The starting design is an antibody Fv set against a bacterial glycosyltransferase family 1 protein, with its heavy-chain loops gathered around one target helix. All structures and binding effects described here are inferred by computation, and none has been observed in an experiment.

Target sequence: MSSLSEEGVSQKAWVVFSGQTEFLWLKFLRPGFRHCYVLLNDGERWSSVDPLSHFTEVAIHHHVPPDFDLPAWLESRGLKPVFAPLRRPLKKPAPLMLFTCVEAVKRILGIHRRFILTPWQLYKYLEKGDSSWAA

Starting design: VH: QVQLVQSGAEVKKPGSSVKVSCKASGGIDIFADYHWVRQAPGQGLEYLGYIDPVLGQINYNEKFKGRVTITADKSTSTAYMELSSLRSEDTAVYYCARFELGSDGTQRYYWGQGTMVTVSS VL: DVVMTQSPLSLPVTLGQPASISCRSSQSLDLFPSSSLLYWFQQRPGQSPRRLIYKVSKRDSGVPDRFSGSGSGTDFTLKISRVEAEDVGVYYCMQTLEGLQTFGQGTKLEIK

A model of the two together, with the target as the first chain:
Amino acid sequence: MSSLSEEGVSQKAWVVFSGQTEFLWLKFLRPGFRHCYVLLNDGERWSSVDPLSHFTEVAIHHHVPPDFDLPAWLESRGLKPVFAPLRRPLKKPAPLMLFTCVEAVKRILGIHRRFILTPWQLYKYLEKGDSSWAA
Amino acid sequence: QVQLVQSGAEVKKPGSSVKVSCKASGGIDIFADYHWVRQAPGQGLEYLGYIDPVLGQINYNEKFKGRVTITADKSTSTAYMELSSLRSEDTAVYYCARFELGSDGTQRYYWGQGTMVTVSS
Amino acid sequence: DVVMTQSPLSLPVTLGQPASISCRSSQSLDLFPSSSLLYWFQQRPGQSPRRLIYKVSKRDSGVPDRFSGSGSGTDFTLKISRVEAEDVGVYYCMQTLEGLQTFGQGTKLEIK
């Protein structure tokens, strides 16, 4: 169907923000911004990496065409997808941090920003640069 | 054009169950989720729940949790809603609705014709 | 749970005159990640409902431009600039909270 030259060459990412959480202590966070996960598209398929409380779910959505606007689908359901960079930062140790959905997302995206700790902070960071990621 | 065709009217006794089907036909294979809504005679719309086959998610209105089960068969483009422990208050027209996001980015929302379920002794 | 409250519940209108229907949510819809959570539906007598407005203010395909939606926060409005005979029916607002939907009670529009 698709050529190998098209896979992974133009990989795009979104961070999807949600108000749902399994952890009671996260309910003190800003409503609507209590969880986050990564949505990826490599031109061939959609993938998601969702750091849940008991495991990280990695899913390849084989049934969803790569040109289907999955971010728009998620937005219609009340979630907030934000376009995000996929970075290859210089090789250095990431800071020692508690494992949270935010830390997992930052590691996937290559974002080395020590003081982005909550989904709301990550949202504000990504929103500020949203137009520059799309270019 | 997508059409939603629901199963026929049913008459049920209290305490029994009903399963209503909703088949999508005549359309392009477009991803969609299915919502179930009911309307008692002379009353407004009351939401039951949804199934999202794109994300594999099912959620129910808390009022019906424990009595309603929503399923879908992707191969036949058919969604199902089963309501158990029927009471006279469950007498209503049951609608399925399908939300679609087309490949061109257009959003569409279709309703089935409704299925009358009558619960009587 | 989010409660959607419509006003008025009954709306007799003279043909050609404007009509306005209010919808109020028990929670601000601006607090959710997406502000596109408010929809309007029309149910003509004897018919299934159909969607008129999505994302607060966007008209669905085939909806006349005399229908408009507006609002934010907890207060939303559907307006019909010039009511026609075909507009008779019941109008519902609806919100989606992370997939689950809640309808208002409905507003019955009649021609007087």

Binder residues are marked HC for the heavy chain or LC for the light chain, and unmarked residues belong to the target. Numbering is sequential along each chain and follows no antibody scheme.

The helix presents Trp73 and Arg77. HC Asp33 and HC Asp52 form salt bridges with Arg77, HC Tyr50 hydrogen-bonds to it, and HC Asp52 also hydrogen-bonds to Trp73. HC Val54, HC Phe99 and HC Leu101 pack around Trp73, while HC Leu55 meets Leu74 and HC Phe31 rests on Pro65 and Phe68 in the preceding loop. LC Glu98 and LC Gly99 hydrogen-bond to the target backbone at Gly19 and Arg77, respectively.

The first mutant has leucine in place of HC Phe31, tryptophan in place of HC Leu55 and aspartate in place of LC Pro33. It is computed to be unfavorable. No reliable pose emerges, so the new contacts are unknown. An indole may be too bulky where leucine meets Leu74, but the swaps cannot be separated. The starting design remains the running best.

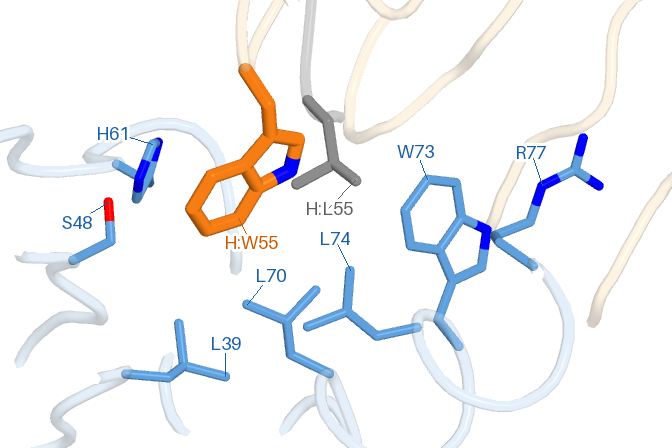
Tryptophan in place of HC Leu55 near Trp73, Leu74 and Arg77, with the old side chain gray, the new one orange and target residues blue. Here and below, any dashes link polar atoms that lie close in one sampled model; the description keeps to bonds found in a majority of the models.

Aspartate in place of LC Pro33, now with glycine in place of LC Ser34, is predicted to be harmful. The original residues only graze Lys80 and Glu75, respectively, and the mutant cannot be placed with confidence. Removing a proline and adding a glycine may leave this loop too flexible.

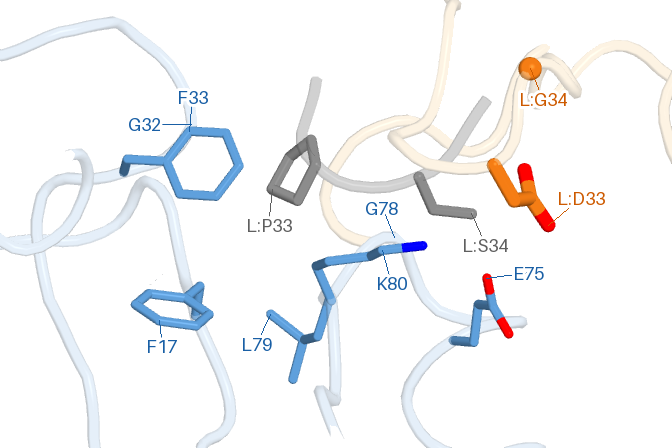
Aspartate in place of LC Pro33 and glycine in place of LC Ser34, overlaid on the earlier pose near Glu75 and Lys80.

Isoleucine in place of HC Tyr50, lysine in place of LC Ser34 and asparagine in place of LC Ser36 are together predicted to be harmless, with no real gain. Isoleucine gives up the hydrogen bond to Arg77, and neither new LC side chain holds a contact. Added packing elsewhere, on Trp73, Pro31 and Phe33, may compensate. These swaps are not kept.

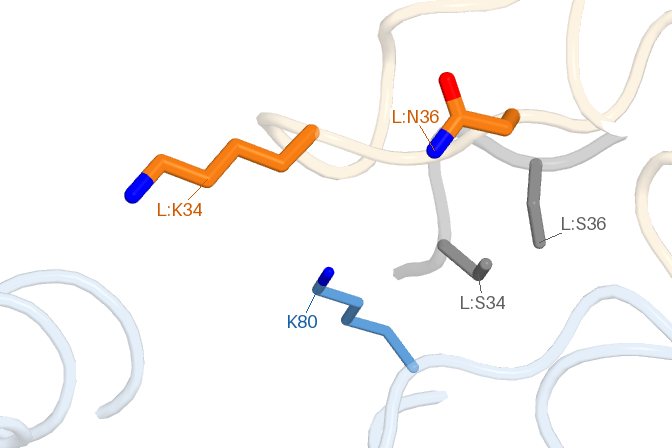
Lysine in place of LC Ser34 and asparagine in place of LC Ser36 near Lys80, with the old binder overlaid on the new pose.

With leucine in place of HC Phe31 and asparagine in place of HC Gly105, the mutant is superior by the score. HC Leu31 keeps Phe68 and trades Pro65 for Val64. Where glycine has no lasting contact, HC Asn105 hydrogen-bonds to Asp69, a natural pairing of amide and carboxylate. HC Leu55 also gains Trp73. Either swap could be responsible, and both enter the running best.

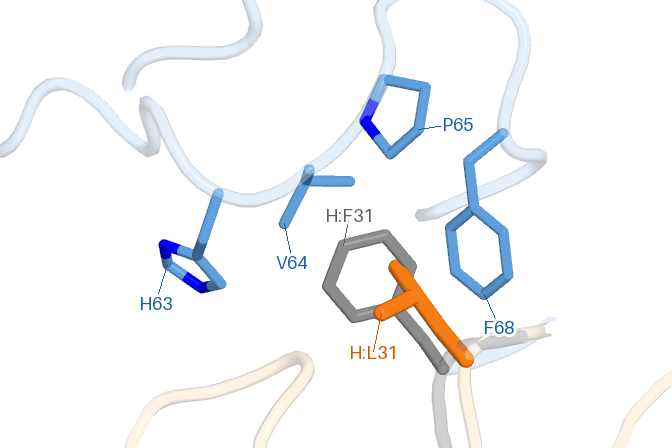
Leucine in place of HC Phe31, beside Val64, Pro65 and Phe68.

Glutamate in place of HC Asp33, with valine in place of LC Leu31, is computed to be unfavorable. The longer acid still pairs with Arg77, but the pose shifts, and HC Asp52 loses both its salt bridge and its hold on Trp73. Valine also gives up leucine's packing on Gly32. New packing elsewhere apparently fails to repay these losses.

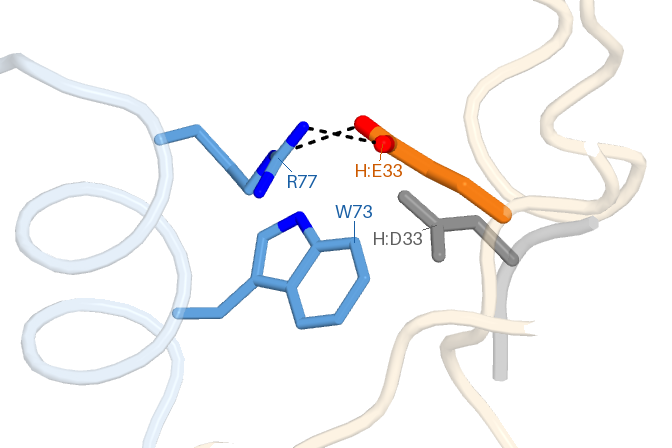
Glutamate in place of HC Asp33, beside Trp73 and Arg77.

A mutant carrying tyrosine in place of HC Phe99, valine in place of LC Leu31 and glutamine in place of LC Glu98 is inferior by the score. Tyrosine adds a hydrogen bond to Ser76 and packing on Arg77. However, LC Glu98 in the running best engages Ser18, Gln20, Arg77 and Leu79, whereas glutamine merely brushes Gln20, and valine loosens the contact with Gly32. The LC losses probably outweigh the HC gain.

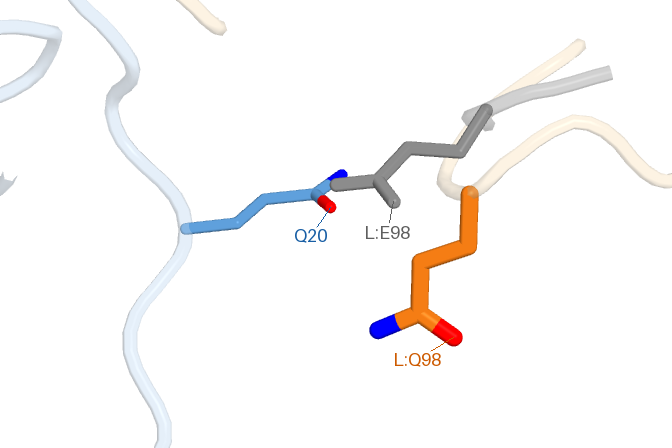
Glutamine in place of LC Glu98 near Gln20, with the old binder overlaid on the new pose.

Next come leucine in place of HC Asp33, arginine in place of HC Gly56 and methionine in place of LC Ser35. The combination is predicted to be helpful. HC Leu33 gives up a salt bridge but lies against both Trp73 and Arg77, whose charge HC Asp52 still answers. Arginine has a hydrocarbon stem, so a nonpolar neighbor can suit it.

HC Arg56 turns a glancing contact with His63 into packing, and LC Met35 reaches Glu75 and Gly78, which serine does not. LC Lys55 gains a salt bridge with Glu75 and LC Pro33 meets Trp120, although some contacts go, including the hydrogen bond from LC Glu98 to Ser18. No swap can be credited alone, and all three join the running best.

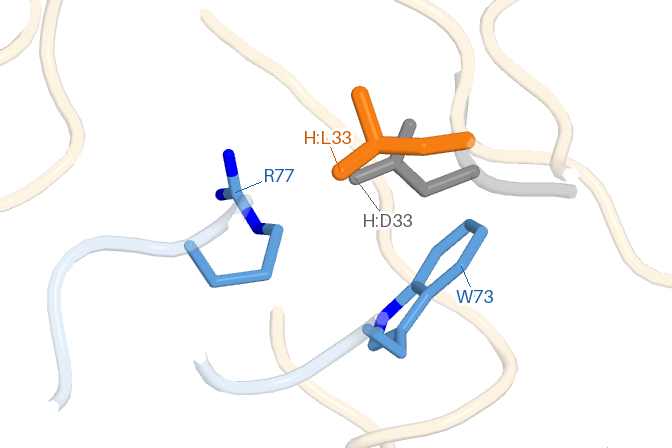
Leucine in place of HC Asp33, beside Trp73 and Arg77.

Histidine in place of HC Tyr50, serine in place of HC Asp52 and tyrosine in place of HC Leu101 are computed to be strongly unfavorable as a set. There is no dependable pose to inspect. Serine cannot supply the remaining salt bridge to Arg77, which is a plausible cause, though tyrosine might also crowd leucine's place against Ala72 and Trp73.

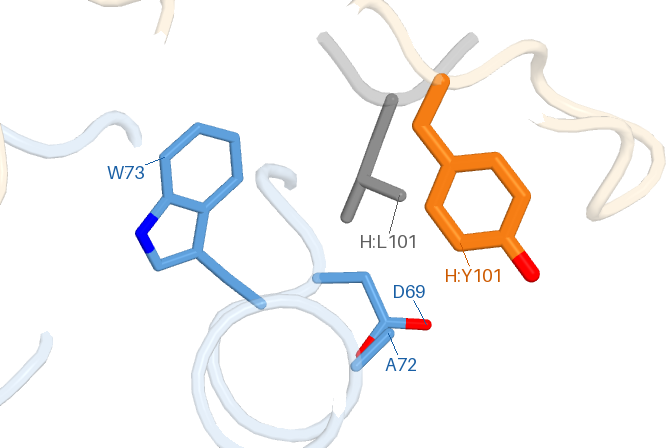
Tyrosine in place of HC Leu101, overlaid on the earlier pose near Asp69, Ala72 and Trp73.

Pairing tryptophan in place of HC Val54 with arginine in place of LC Lys55 is predicted to be very harmful. The mutant's position on the target is uncertain. Valine fits against Phe68 and Trp73 while making a backbone hydrogen bond to His63. Since arginine preserves the charge facing Glu75, the bulk of tryptophan is the likelier problem.

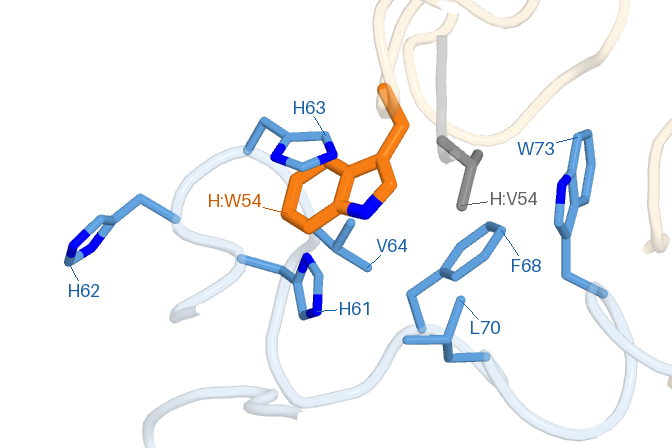
Tryptophan in place of HC Val54, overlaid on the earlier pose near His63, Phe68 and Trp73.

With tyrosine in place of HC Asn105, glutamate in place of HC Gln107 and aspartate in place of LC Pro33, the design is inferior by the score. Tyrosine keeps the Asp69 hydrogen bond and adds Ala72, and glutamate skims Ser76 as glutamine does. Aspartate, however, loses proline's packing on Phe33, Trp120 and Tyr123, and LC Leu31 leaves Pro31 and Gly32. A carboxylate seems poorly suited to that aromatic patch.

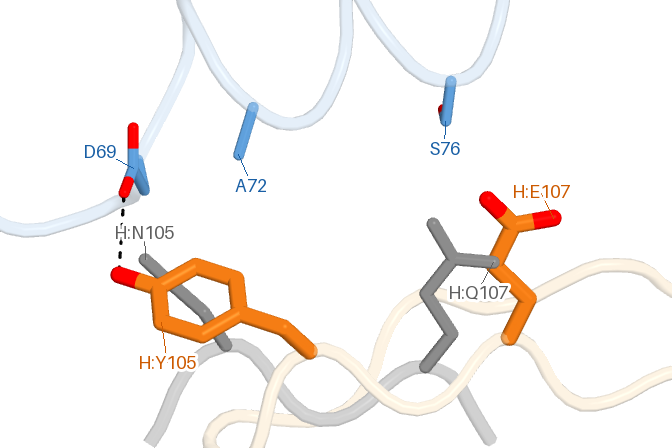
Tyrosine in place of HC Asn105 and glutamate in place of HC Gln107, near Asp69, Ala72 and Ser76.

Glutamate in place of HC Leu33, alongside asparagine in place of LC Lys58, is computed to be highly unfavorable. Glutamate keeps the packing on Trp73 and Arg77 and adds a salt bridge, HC Gln57 gains a hydrogen bond to Arg77, and LC position 58 has no stable contact either way. These contacts do not explain the result. One possibility is the cost of burying another acid near HC Asp52.

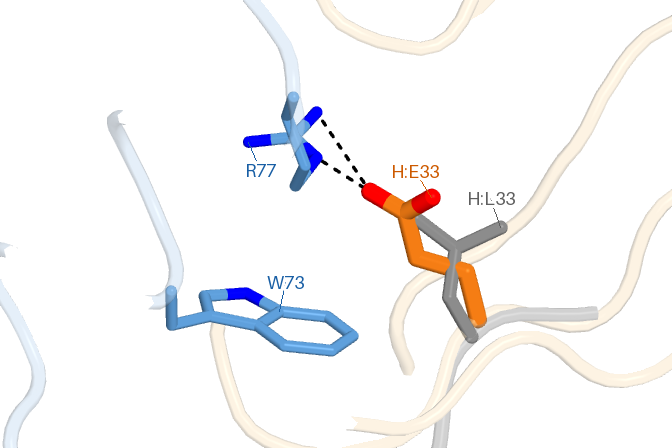
Glutamate in place of HC Leu33 near Trp73 and Arg77, with the old binder overlaid on the new pose.

Now take tryptophan in place of HC Leu33, tyrosine in place of LC Phe32 and asparagine in place of LC Met35. By the score, this mutant is far inferior. The binder shifts: HC Trp33 lies on Phe83 and Ala134 instead of Trp73 and Arg77, LC Tyr32 leaves the patch around Phe17 and Phe33 for Arg88 through Leu90, and LC Asn35 bonds to Glu6. Perhaps the original site cannot accommodate the larger rings.

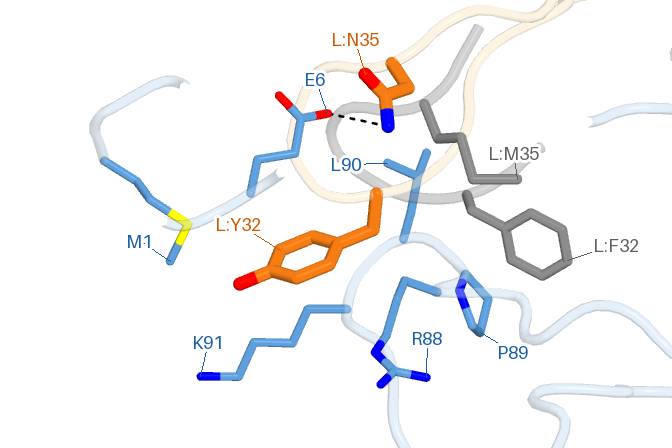
Tyrosine in place of LC Phe32 and asparagine in place of LC Met35 near Glu6, Arg88, Pro89 and Leu90, with the old binder overlaid on the new pose.

Isoleucine in place of HC Leu55, with threonine in place of LC Leu37, is predicted to be harmful. HC Leu55 spans Trp73, Leu74 and Arg77, but its isomer makes only faint contacts, suggesting that the position of the branch matters. Threonine loses a light touch on Glu75 and Gly78, and LC Pro33 comes off its aromatic patch, so either chain could contribute.

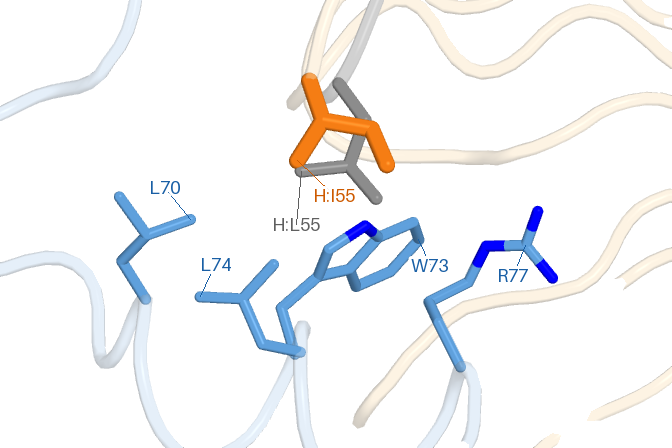
Isoleucine in place of HC Leu55, near Leu70, Trp73, Leu74 and Arg77.

The mutant with aspartate in place of HC Val54 and methionine in place of LC Leu31 is computed to be very unfavorable. It yields no trustworthy pose. Aspartate would bring a charge to valine's nonpolar seat against Phe68 and Trp73, probably at a cost in lost hydration. Methionine might also fit Pro31 and Gly32 less well.

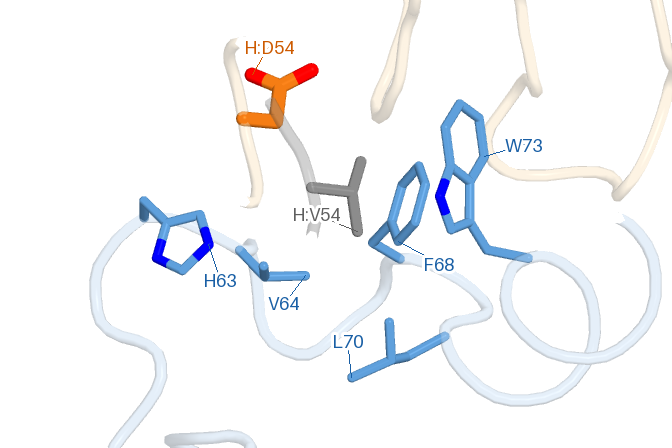
Aspartate in place of HC Val54, overlaid on the earlier pose near His63, Phe68 and Trp73.

Asparagine in place of HC Arg56 and leucine in place of LC Pro33 make a mutant that is greatly inferior by the score. Leucine retains proline's contacts with Phe33, Trp120 and Tyr123. Asparagine lets go of His63, HC Val54 loses Phe68, and HC Leu55 loses Trp73 and Leu74. Despite new hydrogen bonds elsewhere, the loosening of this HC loop may account for the drop.

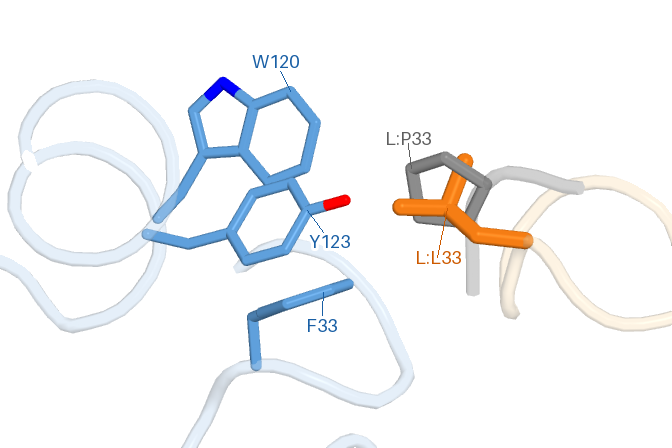
Leucine in place of LC Pro33, beside Phe33, Trp120 and Tyr123.

Putting tyrosine in place of HC Leu55 and tryptophan in place of LC Leu31 is predicted to be severely harmful. No convincing arrangement is found. Both leucines already lie against the target, one on the helix and the other on Pro31 and Gly32, so large rings may lack room at either site.

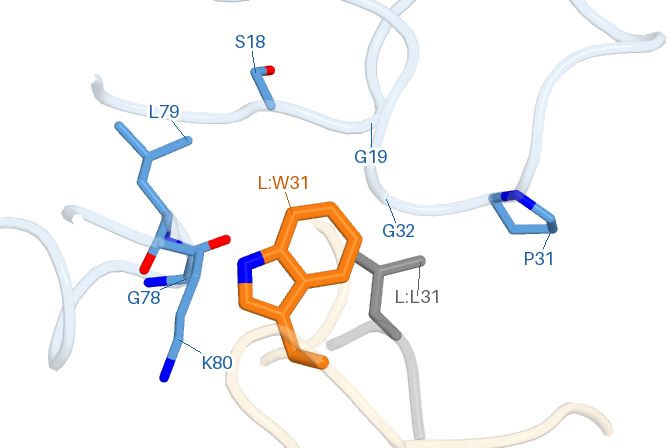
Tryptophan in place of LC Leu31, overlaid on the earlier pose near Pro31, Gly32 and Gly78.

A mutant with tyrosine in place of HC Phe99, tyrosine in place of LC Leu31 and tryptophan in place of LC Met35 is computed to be unfavorable. HC Tyr99 adds a hydrogen bond to Ser76, LC Tyr31 keeps Pro31 and Gly32, and LC Trp35 holds Glu75 while trading Gly78 for Lys80. The cost seems to fall on their neighbors, as LC Phe32 loses Phe17 and LC Pro33 loses Phe33 and Trp120.

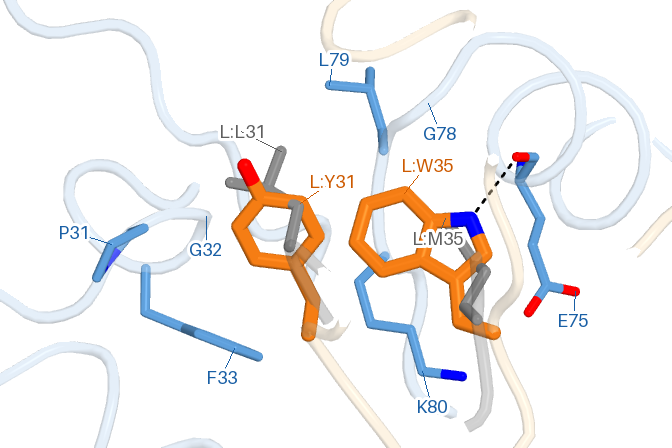
Tyrosine in place of LC Leu31 and tryptophan in place of LC Met35, near Pro31, Gly32, Glu75 and Lys80.

The overall best design therefore carries HC Leu31, HC Leu33, HC Arg56, HC Asn105 and LC Met35. It is far superior to the start by the score, and its interface is predicted with moderate confidence.

Final design: VH: QVQLVQSGAEVKKPGSSVKVSCKASGGIDILALYHWVRQAPGQGLEYLGYIDPVLRQINYNEKFKGRVTITADKSTSTAYMELSSLRSEDTAVYYCARFELGSDNTQRYYWGQGTMVTVSS VL: DVVMTQSPLSLPVTLGQPASISCRSSQSLDLFPSMSLLYWFQQRPGQSPRRLIYKVSKRDSGVPDRFSGSGSGTDFTLKISRVEAEDVGVYYCMQTLEGLQTFGQGTKLEIK

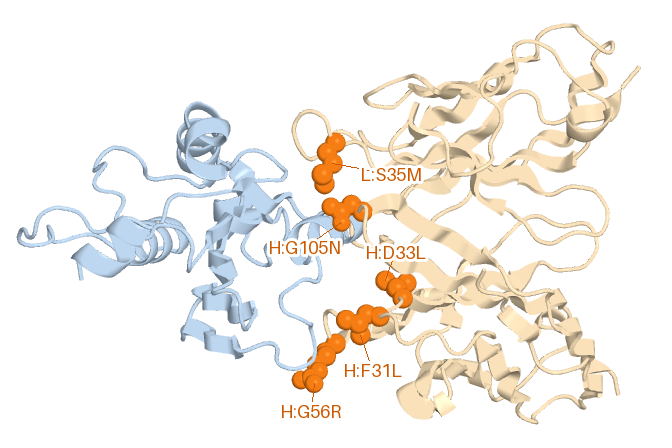
The whole final complex, with the target pale blue, the binder pale orange and side chains that differ from the start as orange spheres.

For this target, the predictions favor a largely nonpolar surround for Trp73 and Arg77, built from HC Leu33, HC Tyr50, HC Val54, HC Leu55, HC Phe99 and HC Leu101, with HC Asp52 as the charged partner. Around that core, they favor HC Leu31 on Phe68, the long HC Arg56 on His63 and a hydrogen-bonding side chain at HC position 105 for Asp69. A further nonpolar patch comes from LC Leu31 on Pro31 and Gly32, with LC Phe32 and LC Pro33 against the target's aromatic residues, while LC Met35 and the positive LC Lys55 attend to Glu75.

Because every mutant combines swaps, preferences at single positions remain inferences. The predictions argue against glutamate or tryptophan at HC position 33, bulk or negative charge at HC position 54, aromatic or beta-branched residues at HC position 55, and replacing LC Leu31 or LC Pro33. They favor preserving the packing of both chains over adding a salt bridge or hydrogen bond for its own sake.